Substitutions in a minibinder against a Burkholderiaceae ATPase

The target was an ATPase from Burkholderiaceae, possibly a single domain of it.

Target sequence: MRRKLHEPTVCPGCGAVFSAGRWQWIARPDGARERQCGACRRSAEKMPAGYLHIDGPFAAEHWTELLQLLRSREEQARTAHPMQRIMSIDTDGGATVITTTDVHLARNLGSALKSAYRGSLDLKYSPDAQLVRAHWRR

Starting binder: EKWMSSEGIKLYESLYDIYEKYDKTGEFDEELAKELKEKYSKEKFLEILEILKNYLEDYKDYYDEKIEKLFKRIEEIANQ

Modelled complex:
């Protein structure tokens, strides 16, 4: 169930402002109410909406290059959609798991890897859990 | 089940493509929407569309009139 947020509202954790029906990166308006945004809440509660699993010999050998692309795409996504953020990046034994505050960010990062480097991308959606798992392998 | 079926994922990705094009360019891909309406049952089409709407509303804030207009146009095609 969704409820309309007061406009303007600012997230005290990240400074995003809810106005004109969406979160935006604009200067804090006078009289804004404060409310933690969904992205900050998910980060604080460690409740990812998206997972991107990355593995394979190419991924292991080229990790620094892949990470640079992923960070660039996150920056672009976050600018247009303030609620889309990477939460964590954990690499172990040549395999990496990235968590995101937004289901589509994980999906879009996986798609960017496939577009730039080919390989295989598998997507799994769990609507009841509000989760997406993307798995890119090369 | 917990996970969306492979058929459901294919439909979801196509509906997401319609949404993304509209969000970025303002262009409604009506031709693709009509193709999907013919390829899938009305029940499956509307089920997957509702899942997409719920994912977007949770993460983009749920009161975006431009996106609501898009979904109404898609629903109208499903009901033709």
């Amino acid at each position: 169930m969704r409820r309309k947020l007061h406009e303007p509202t600012v997230c005290p954790g990240c400074g995003a402002v809810f106005s004109a029906g969406r979160w935006q990166w604009i200067a804090r308006p006078d009289g804004a109410r404060e409310r933690q945004c969904g992205a900050c809440r998910r980060s604080a509660e460690k409740m990812p909406a998206g997972y991107l699993h990355i593995d394979g010999p190419f991924a292991a050998e080229h990790w620094t290059e892949l990470l640079q692309l992923l960070r660039s795409r996150e920056e672009q996504a976050r600018t247009a959609h303030p609620m889309q953020r990477i939460m964590s990046i954990d690499t172990d034994g040549g395999a990496t798991v990235i968590t995101t505050t937004d289901v589509h960010l994980a999906r879009n990062l996986g798609s960017a890897l496939k577009s730039a480097y080919r390989g295989s991308l598998d997507l799994k959606y769990s609507p009841d859990a509000q989760l997406v798992r993307a798995h890119w392998r090369r | 089940e917990k996970w969306m079926s492979s058929e459901g994922i294919k439909l979801y990705e196509s509906l997401y493509d319609i949404y993304e094009k509209y969000d970025k360019t303002g262009e409604f891909d009506e031709e693709l929407a009509k193709e999907l309406k013919e390829k899938y049952s009305k029940e499956k089409f509307l089920e997957i569309l509702e899942i997409l709407k719920n994912y977007l509303e949770d993460y983009k804030d749920y009161y975006d009139e431009k996106i609501e207009k898009l979904f109404k146009r898609i629903e109208e095609i499903a009901n033709q």

All structures and outcomes below are model predictions, and none was tested by experiment.

Trial 1 made Y12M, N54H and Y59Q in the starting binder, and the modelled interface deteriorated sharply. The binder's Tyr12, in helix 1, had hydrogen-bonded to target His104 and rested against target Tyr125. In helix 3, Tyr59 had engaged target Arg42, while Asn54 had no lasting partner. The variant could not be placed reliably, so the starting design remained the current lead.

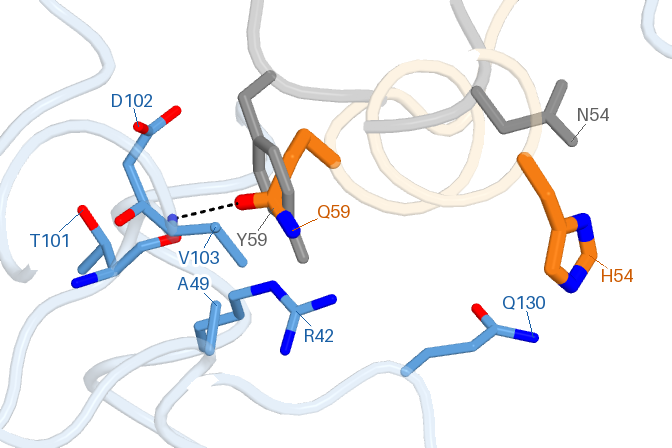
Y59Q and N54H near target Arg42, Asp102 and Gln130, with old side chains gray, new ones orange and target residues blue. These views use one predicted model apiece and draw its polar contacts as dashes; the text follows the consensus of the predictions, so the two can differ.

Trial 2 combined I9M, E13Q, Y19R and E57K, and predicted binding was essentially unchanged. In a shifted pose, Met9 extended its contact from target Tyr125 to Leu123 and Lys124, but Gln13 lacked the salt bridge Glu13 had made with target Arg107. Arg19 and Lys57 sat near like charges, target Arg22 and Arg2 respectively. Gains and losses may have cancelled, and nothing was carried forward.

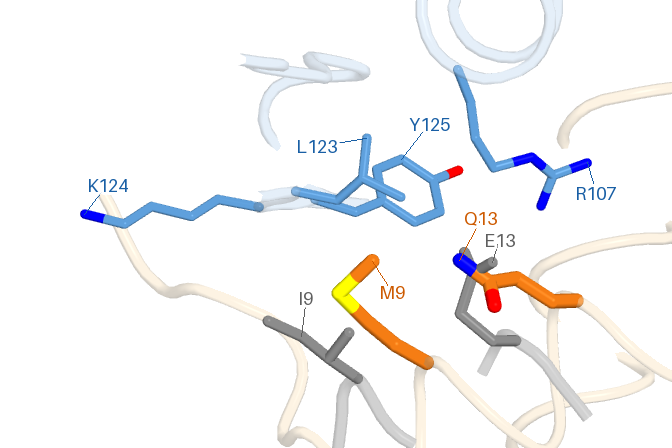
I9M and E13Q beside target Arg107, Leu123 and Tyr125.

In trial 3, I9F, Y12N and D61V were computed to be strongly unfavorable. The binder's Ile9 and Tyr12 had both leaned on target Tyr125, whereas Asp61, in a loop, only grazed the target. Reshaping both helix 1 side chains may have spoiled their fit, but there was no dependable pose to check.

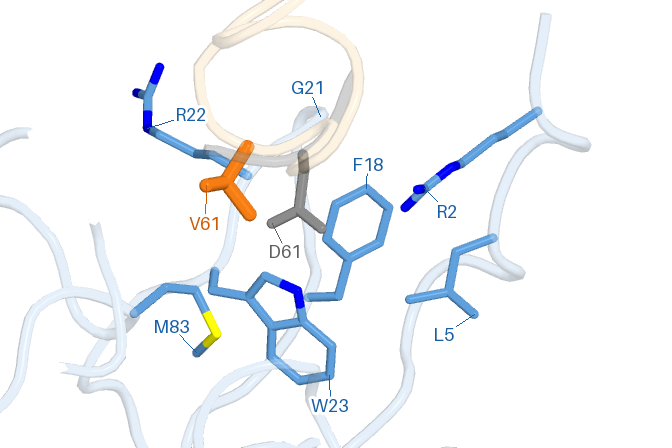
D61V near target Arg2, Leu5 and Trp23.

Trial 4 introduced K2N, M4L and Y59D, and the modelled interaction got stronger. In the binder's N-terminal loop, Asn2 hydrogen-bonded to target Asp128, where Lys2 had made a backbone bond to target Ser126. Leu4 kept the backbone pairing with target Tyr125 and added nonpolar contact with Pro127. Asp59 largely let go of target Arg42, which formed a salt bridge with binder Asp58. This variant became the current lead.

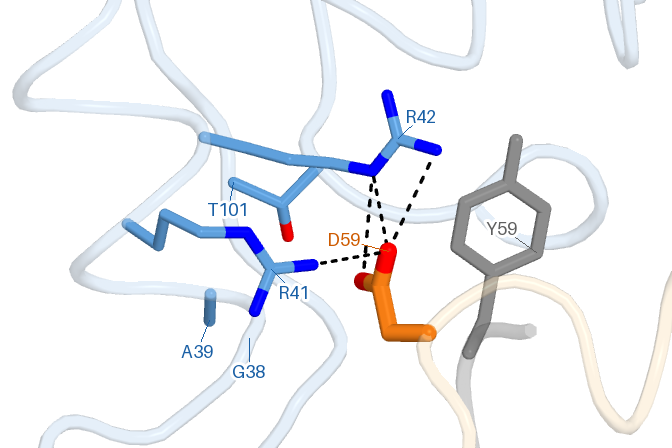
Y59D near target Arg42 and Thr101, with the old binder laid onto the new pose.

Trial 5, with N2Q, Y16E, N54K and Y55F, was far inferior by the score. Gln2 lost the hydrogen bond to target Asp128. Glu16 gained a salt bridge with target Arg107 but lacked Tyr16's bond to target Asn108, and Lys54 settled against target Gln130. Phe55, having no hydroxyl, lost Tyr55's bonds to the target backbone at Ser126 and Leu131. The new charge pair apparently could not make up for these losses.

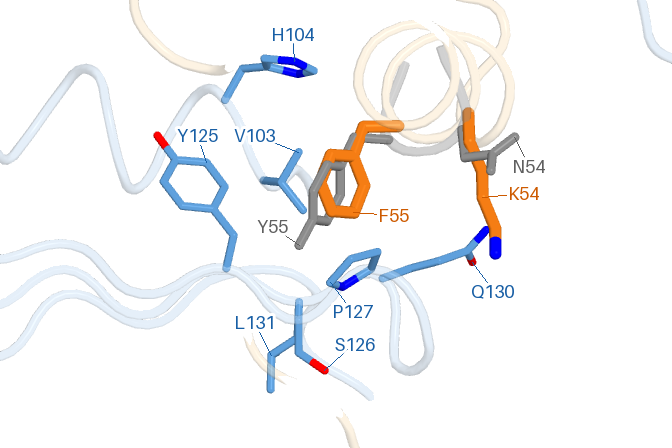
Y55F and N54K beside target Val103, Ser126 and Gln130.

Y12F, E20K, I51R and D61T, in trial 6, were predicted to diminish binding greatly, and no credible pose emerged. Phe12 removed the hydroxyl available to target His104, and Arg51 put a charge where isoleucine had met target Pro127. The binder's Asp61 had contacted target Trp23 and Gly38, while Glu20 had been marginal. The individual effects could not be separated.

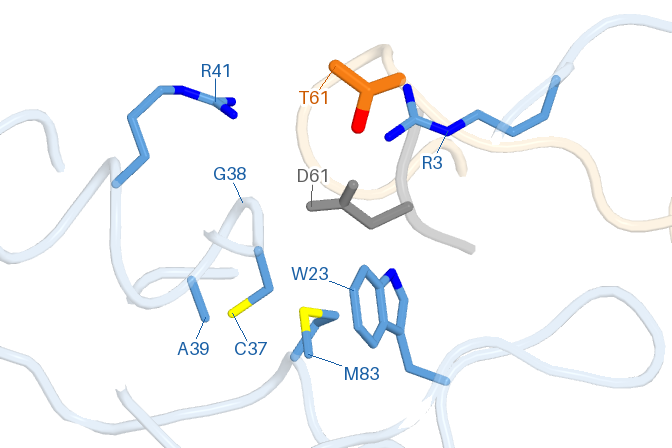
D61T near target Trp23 and Gly38, with the variant laid onto the earlier design's pose.

With N2T, Y12V and Y55H in trial 7, the modelled interaction got weaker. Thr2 still bonded to target Asp128. Val12 touched target Tyr125 but could not hydrogen-bond to His104, and His55 stayed against target Val103 without the tyrosine's bonds to the target backbone. Both shorter side chains seemed to preserve some packing at the expense of polar reach.

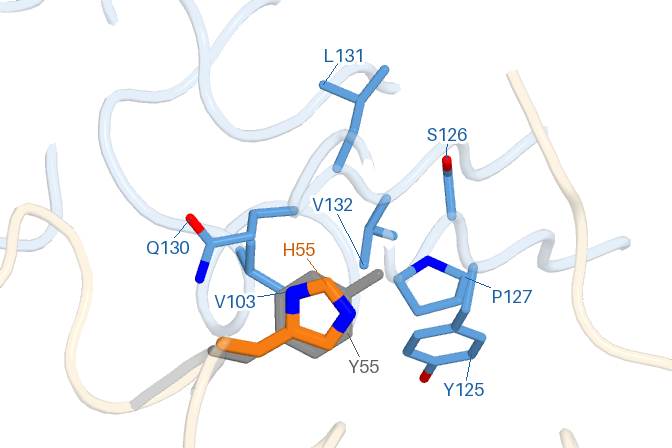
Y55H among target Val103, Tyr125, Gln130 and Leu131.

Trial 8 restored the starting tyrosine with D59Y alone, which was computed to be unfavorable. Tyr59 lay against target Met83 and Asp102, where aspartate had made little contact, and binder Glu57 left target Arg2. The contacts did not clearly explain the decline, but aspartate was preferred in this background.

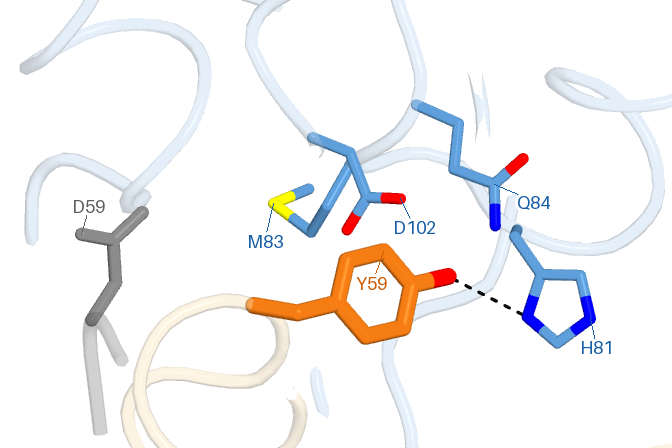
D59Y near target Met83 and Asp102, with the old binder laid onto the new pose.

After E13G alone in trial 9, the modelled interface deteriorated severely. Glu13, in helix 1, had paired with target Arg107, touched Leu123 and hydrogen-bonded to Tyr125. Glycine offered almost nothing in its place, the pose moved, and binder Tyr16 lost target Arg107 and Asn108. The site probably needed filling, and glycine also tends to destabilize helices.

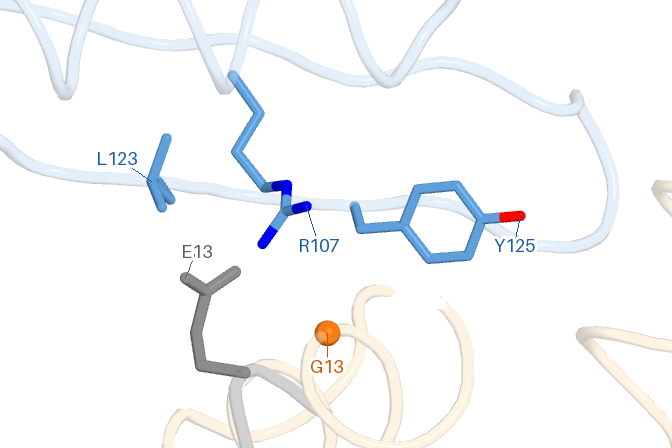
E13G facing target Arg107, Leu123 and Tyr125.

Trial 10 brought L4I, Y12L, I51V and Y63D, and the result was much inferior by the score. The binder's Leu4, Tyr12 and Ile51 had together covered target Tyr125 and Pro127, and Tyr63 had lain against target Arg2 and Arg3. Even conservative swaps alter side-chain shape, but without a trustworthy pose the cause stayed open.

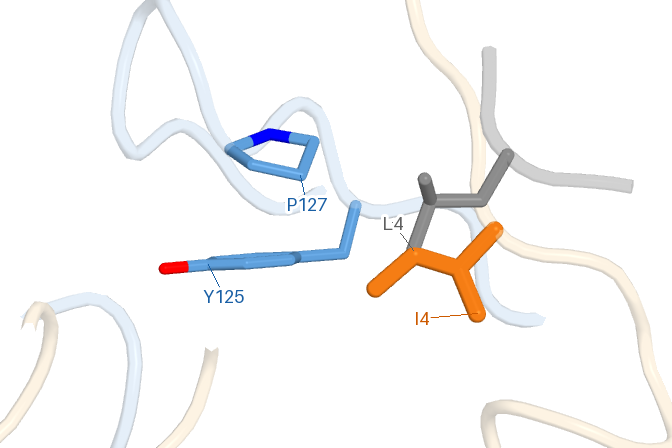
L4I beside target Tyr125 and Pro127.

In trial 11, Y12T, D58E and Y63F made the modelled interaction much weaker. Glu58 preserved the salt bridge with target Arg42, and Phe63 stayed against the target's N-terminus. Thr12 lost the bond to target His104, while binder Tyr16 and Tyr55 also shed contacts. Shortening residue 12 was a plausible cause, though it was not isolated.

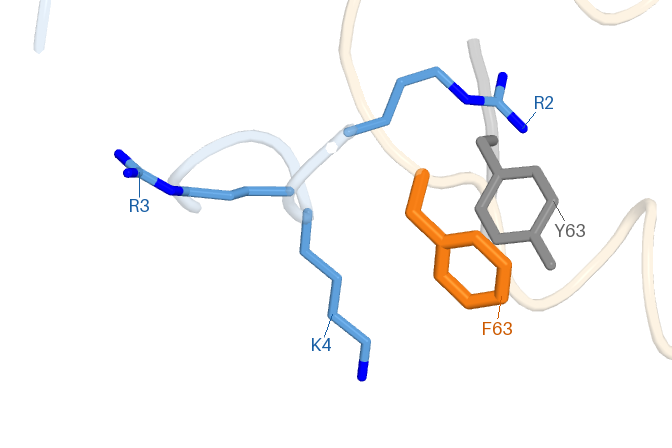
Y63F near target Arg2, Arg3 and Lys4, with the old binder laid onto the new pose.

Trial 12 tested E68L, which left the modelled interface about as good as before. Neither side chain at this helix 4 position made steady contact with the target, which likely explained the indifference. The substitution was not kept.

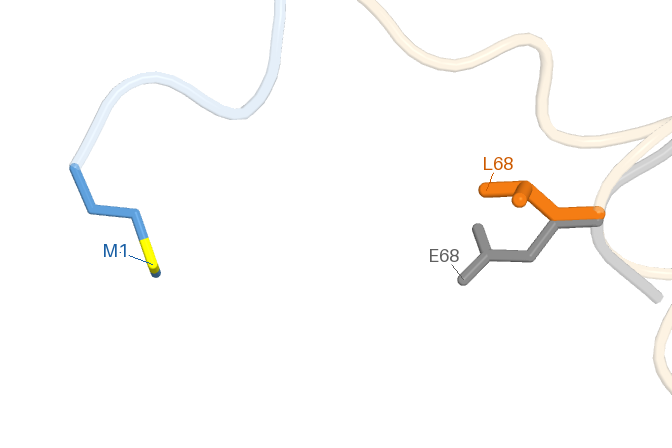
E68L with target Met1.

Trial 13 made the single substitution E13F, which was predicted to boost binding greatly. Phe13 gave up the salt bridge and hydrogen bond of glutamate and nestled among target Val103, His104, Arg107, Leu123 and Tyr125. The pose adjusted, bringing binder Ile9 onto target Leu123 and Lys124 and giving binder Tyr12 a hydrogen bond to target Tyr125. Together with the glycine result, this suggested a largely nonpolar site where filling space mattered more than pairing with the arginine. The variant became the current lead.

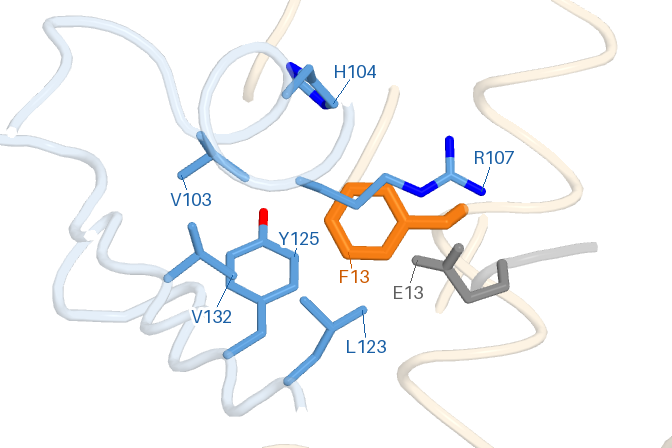
E13F among target Val103, His104, Arg107, Leu123 and Tyr125.

L4W, Y16R, D58E and Y63E, in trial 14, were computed to be highly unfavorable, with no reliable placement. Trp4 added bulk where leucine had fitted against target Tyr125 and Pro127. Arg16 replaced a tyrosine that bonded to target Gln84 and lay on His104, near the positive Arg107. The binder's Asp58 and Tyr63 had held target Arg2 and Gly21, respectively, so several contacts were at stake.

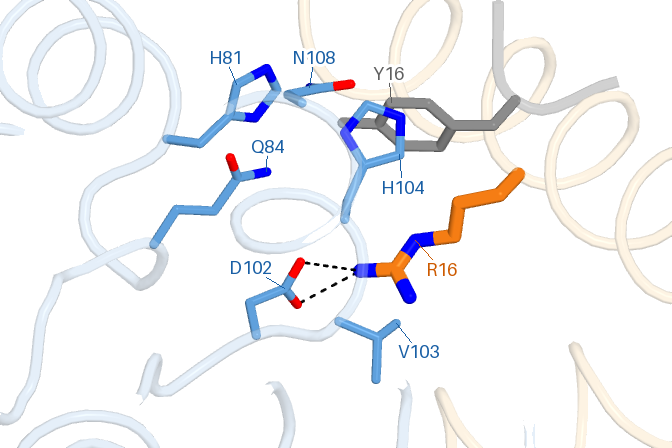
Y16R near target Gln84, His104 and Asn108.

Trial 15 combined W3V, L4M, F13E and Y62Q, and the modelled interaction weakened. Val3 scarcely reached the target strand from Lys124 to Ser126 that tryptophan had covered, and Met4 lost target Pro127. Glu13 regained its salt bridge with target Arg107 but gave up the ring's broad packing. New hydrogen bonds from Gln62 to target Gln84 and Asp102 apparently did not compensate.

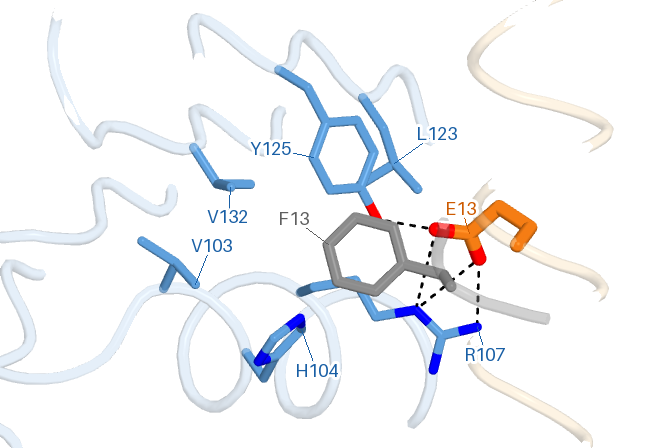
F13E facing target Val103, Arg107, Leu123 and Tyr125.

In trial 16, N2R, L4T, I9W and I51L were predicted to diminish binding substantially. Arg2 lost the bonds to target Ser126 and Asp128, and neither Thr4 nor Leu51 held target Pro127. Trp9, despite its size, touched only Tyr125 on the target strand. The backbone pairing at binder residue 4 survived, suggesting that it needed well-fitted side chains around it.

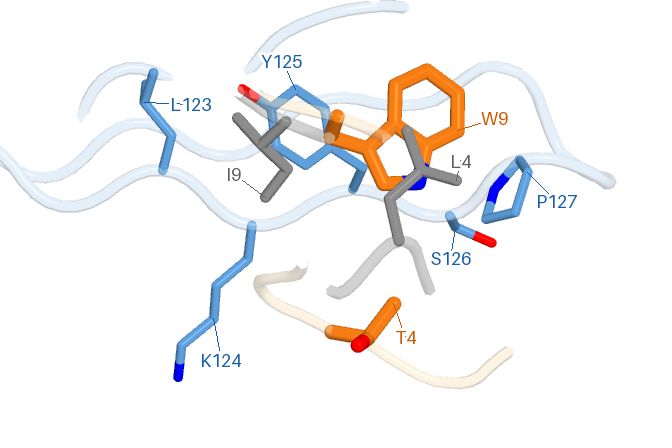
I9W and L4T along target Leu123 to Pro127.

The modelled interface deteriorated markedly in trial 17, with Y16R, I51M, D58F and D61S. The replaced residues had contacted target Gln84 and His104, Pro127, Arg2 and His81, respectively, and the variant found no convincing pose. Arg16 had also appeared in trial 14, but again its effect was mixed with others.

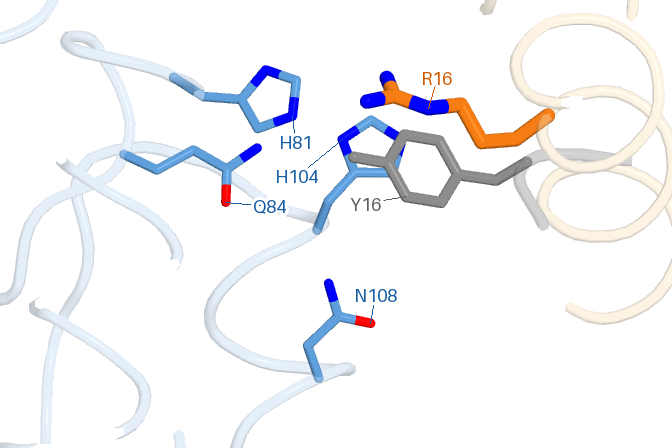
Y16R near target His81, Gln84 and His104.

Trial 18 made W3Y, D59Y, K60I and I67T, and the modelled interface improved. Tyr3 kept an aromatic ring on target Lys124 to Ser126, and Thr67 only brushed the target. In helix 3, Asp59 had sat near target Asp102 and Lys60 near target Arg2, both like-charge pairings. Tyr59 now hydrogen-bonded to target Gln130, and Ile60 met target Met83. Relief of repulsion may have helped, and the changed pose and neighbors could explain why D59Y fared differently in trial 8. This variant became the current lead.

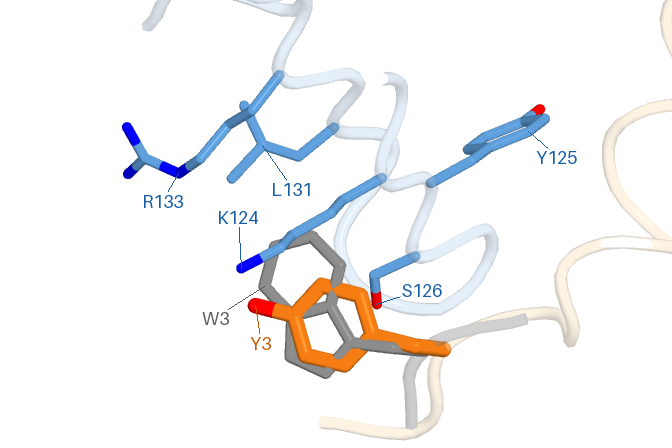
W3Y against target Lys124, Tyr125 and Ser126.

Trial 19, with Y3W, Y16S and D23R, was far inferior by the score. Trp3 contacted the same target residues as tyrosine. Ser16 hydrogen-bonded to target His104 but lost the ring's packing and the bond to target Gln84. Arg23 turned a salt bridge with target Arg22 into a like-charge encounter. The two helix 1 substitutions were therefore the likelier causes.

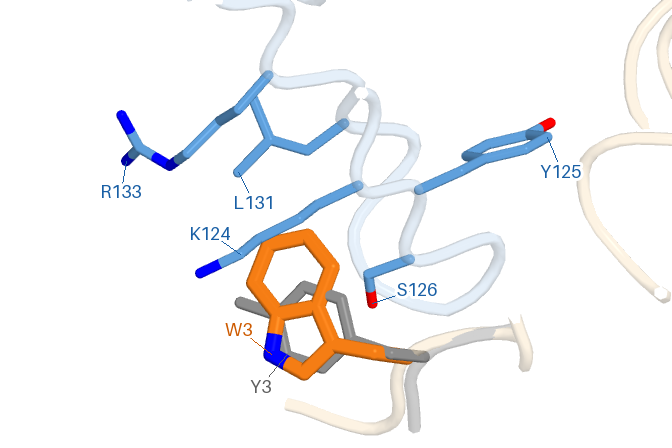
Y3W beside target Lys124, Tyr125 and Ser126.

The best design overall came from trial 18. It differed from the start by K2N, W3Y, M4L, E13F, K60I and I67T, with residue 59 back to tyrosine. Its interface was modelled with confidence, and its predicted binding was far stronger than that of the starting design.

Final binder: ENYLSSEGIKLYFSLYDIYEKYDKTGEFDEELAKELKEKYSKEKFLEILEILKNYLEDYIDYYDEKTEKLFKRIEEIANQ

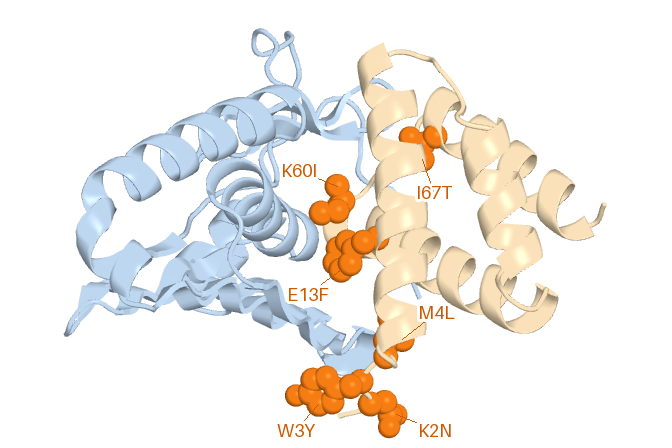
The final complex, with the target pale blue, the binder pale orange and side chains that differ from the start as orange spheres.

The predictions favored a binder built around target Tyr125 and its neighbors Leu123, His104 and Arg107. The clearest preference was for phenylalanine at binder position 13, which alone outperformed glutamate, while glycine did much worse. Along the target strand, the favored arrangement had Asn2 bonding to target Asp128, an aromatic residue at 3, Leu4 pairing with the backbone of target Tyr125, Ile9 alongside, and Ile51 against target Pro127.

Tyrosines at binder positions 12, 16 and 55 supplied both packing and hydrogen bonds around target His104. Every variant replacing one of them fared worse, though always alongside other substitutions. At the edge, the predictions favored an acidic residue 23 facing target Arg22 and a nonpolar residue 60 against target Met83, again on combined evidence, while the choice at 59 depended on context. They argued against emptying the site at 13, trading the interface tyrosines for small or charged residues, and placing positive side chains beside the target's arginines.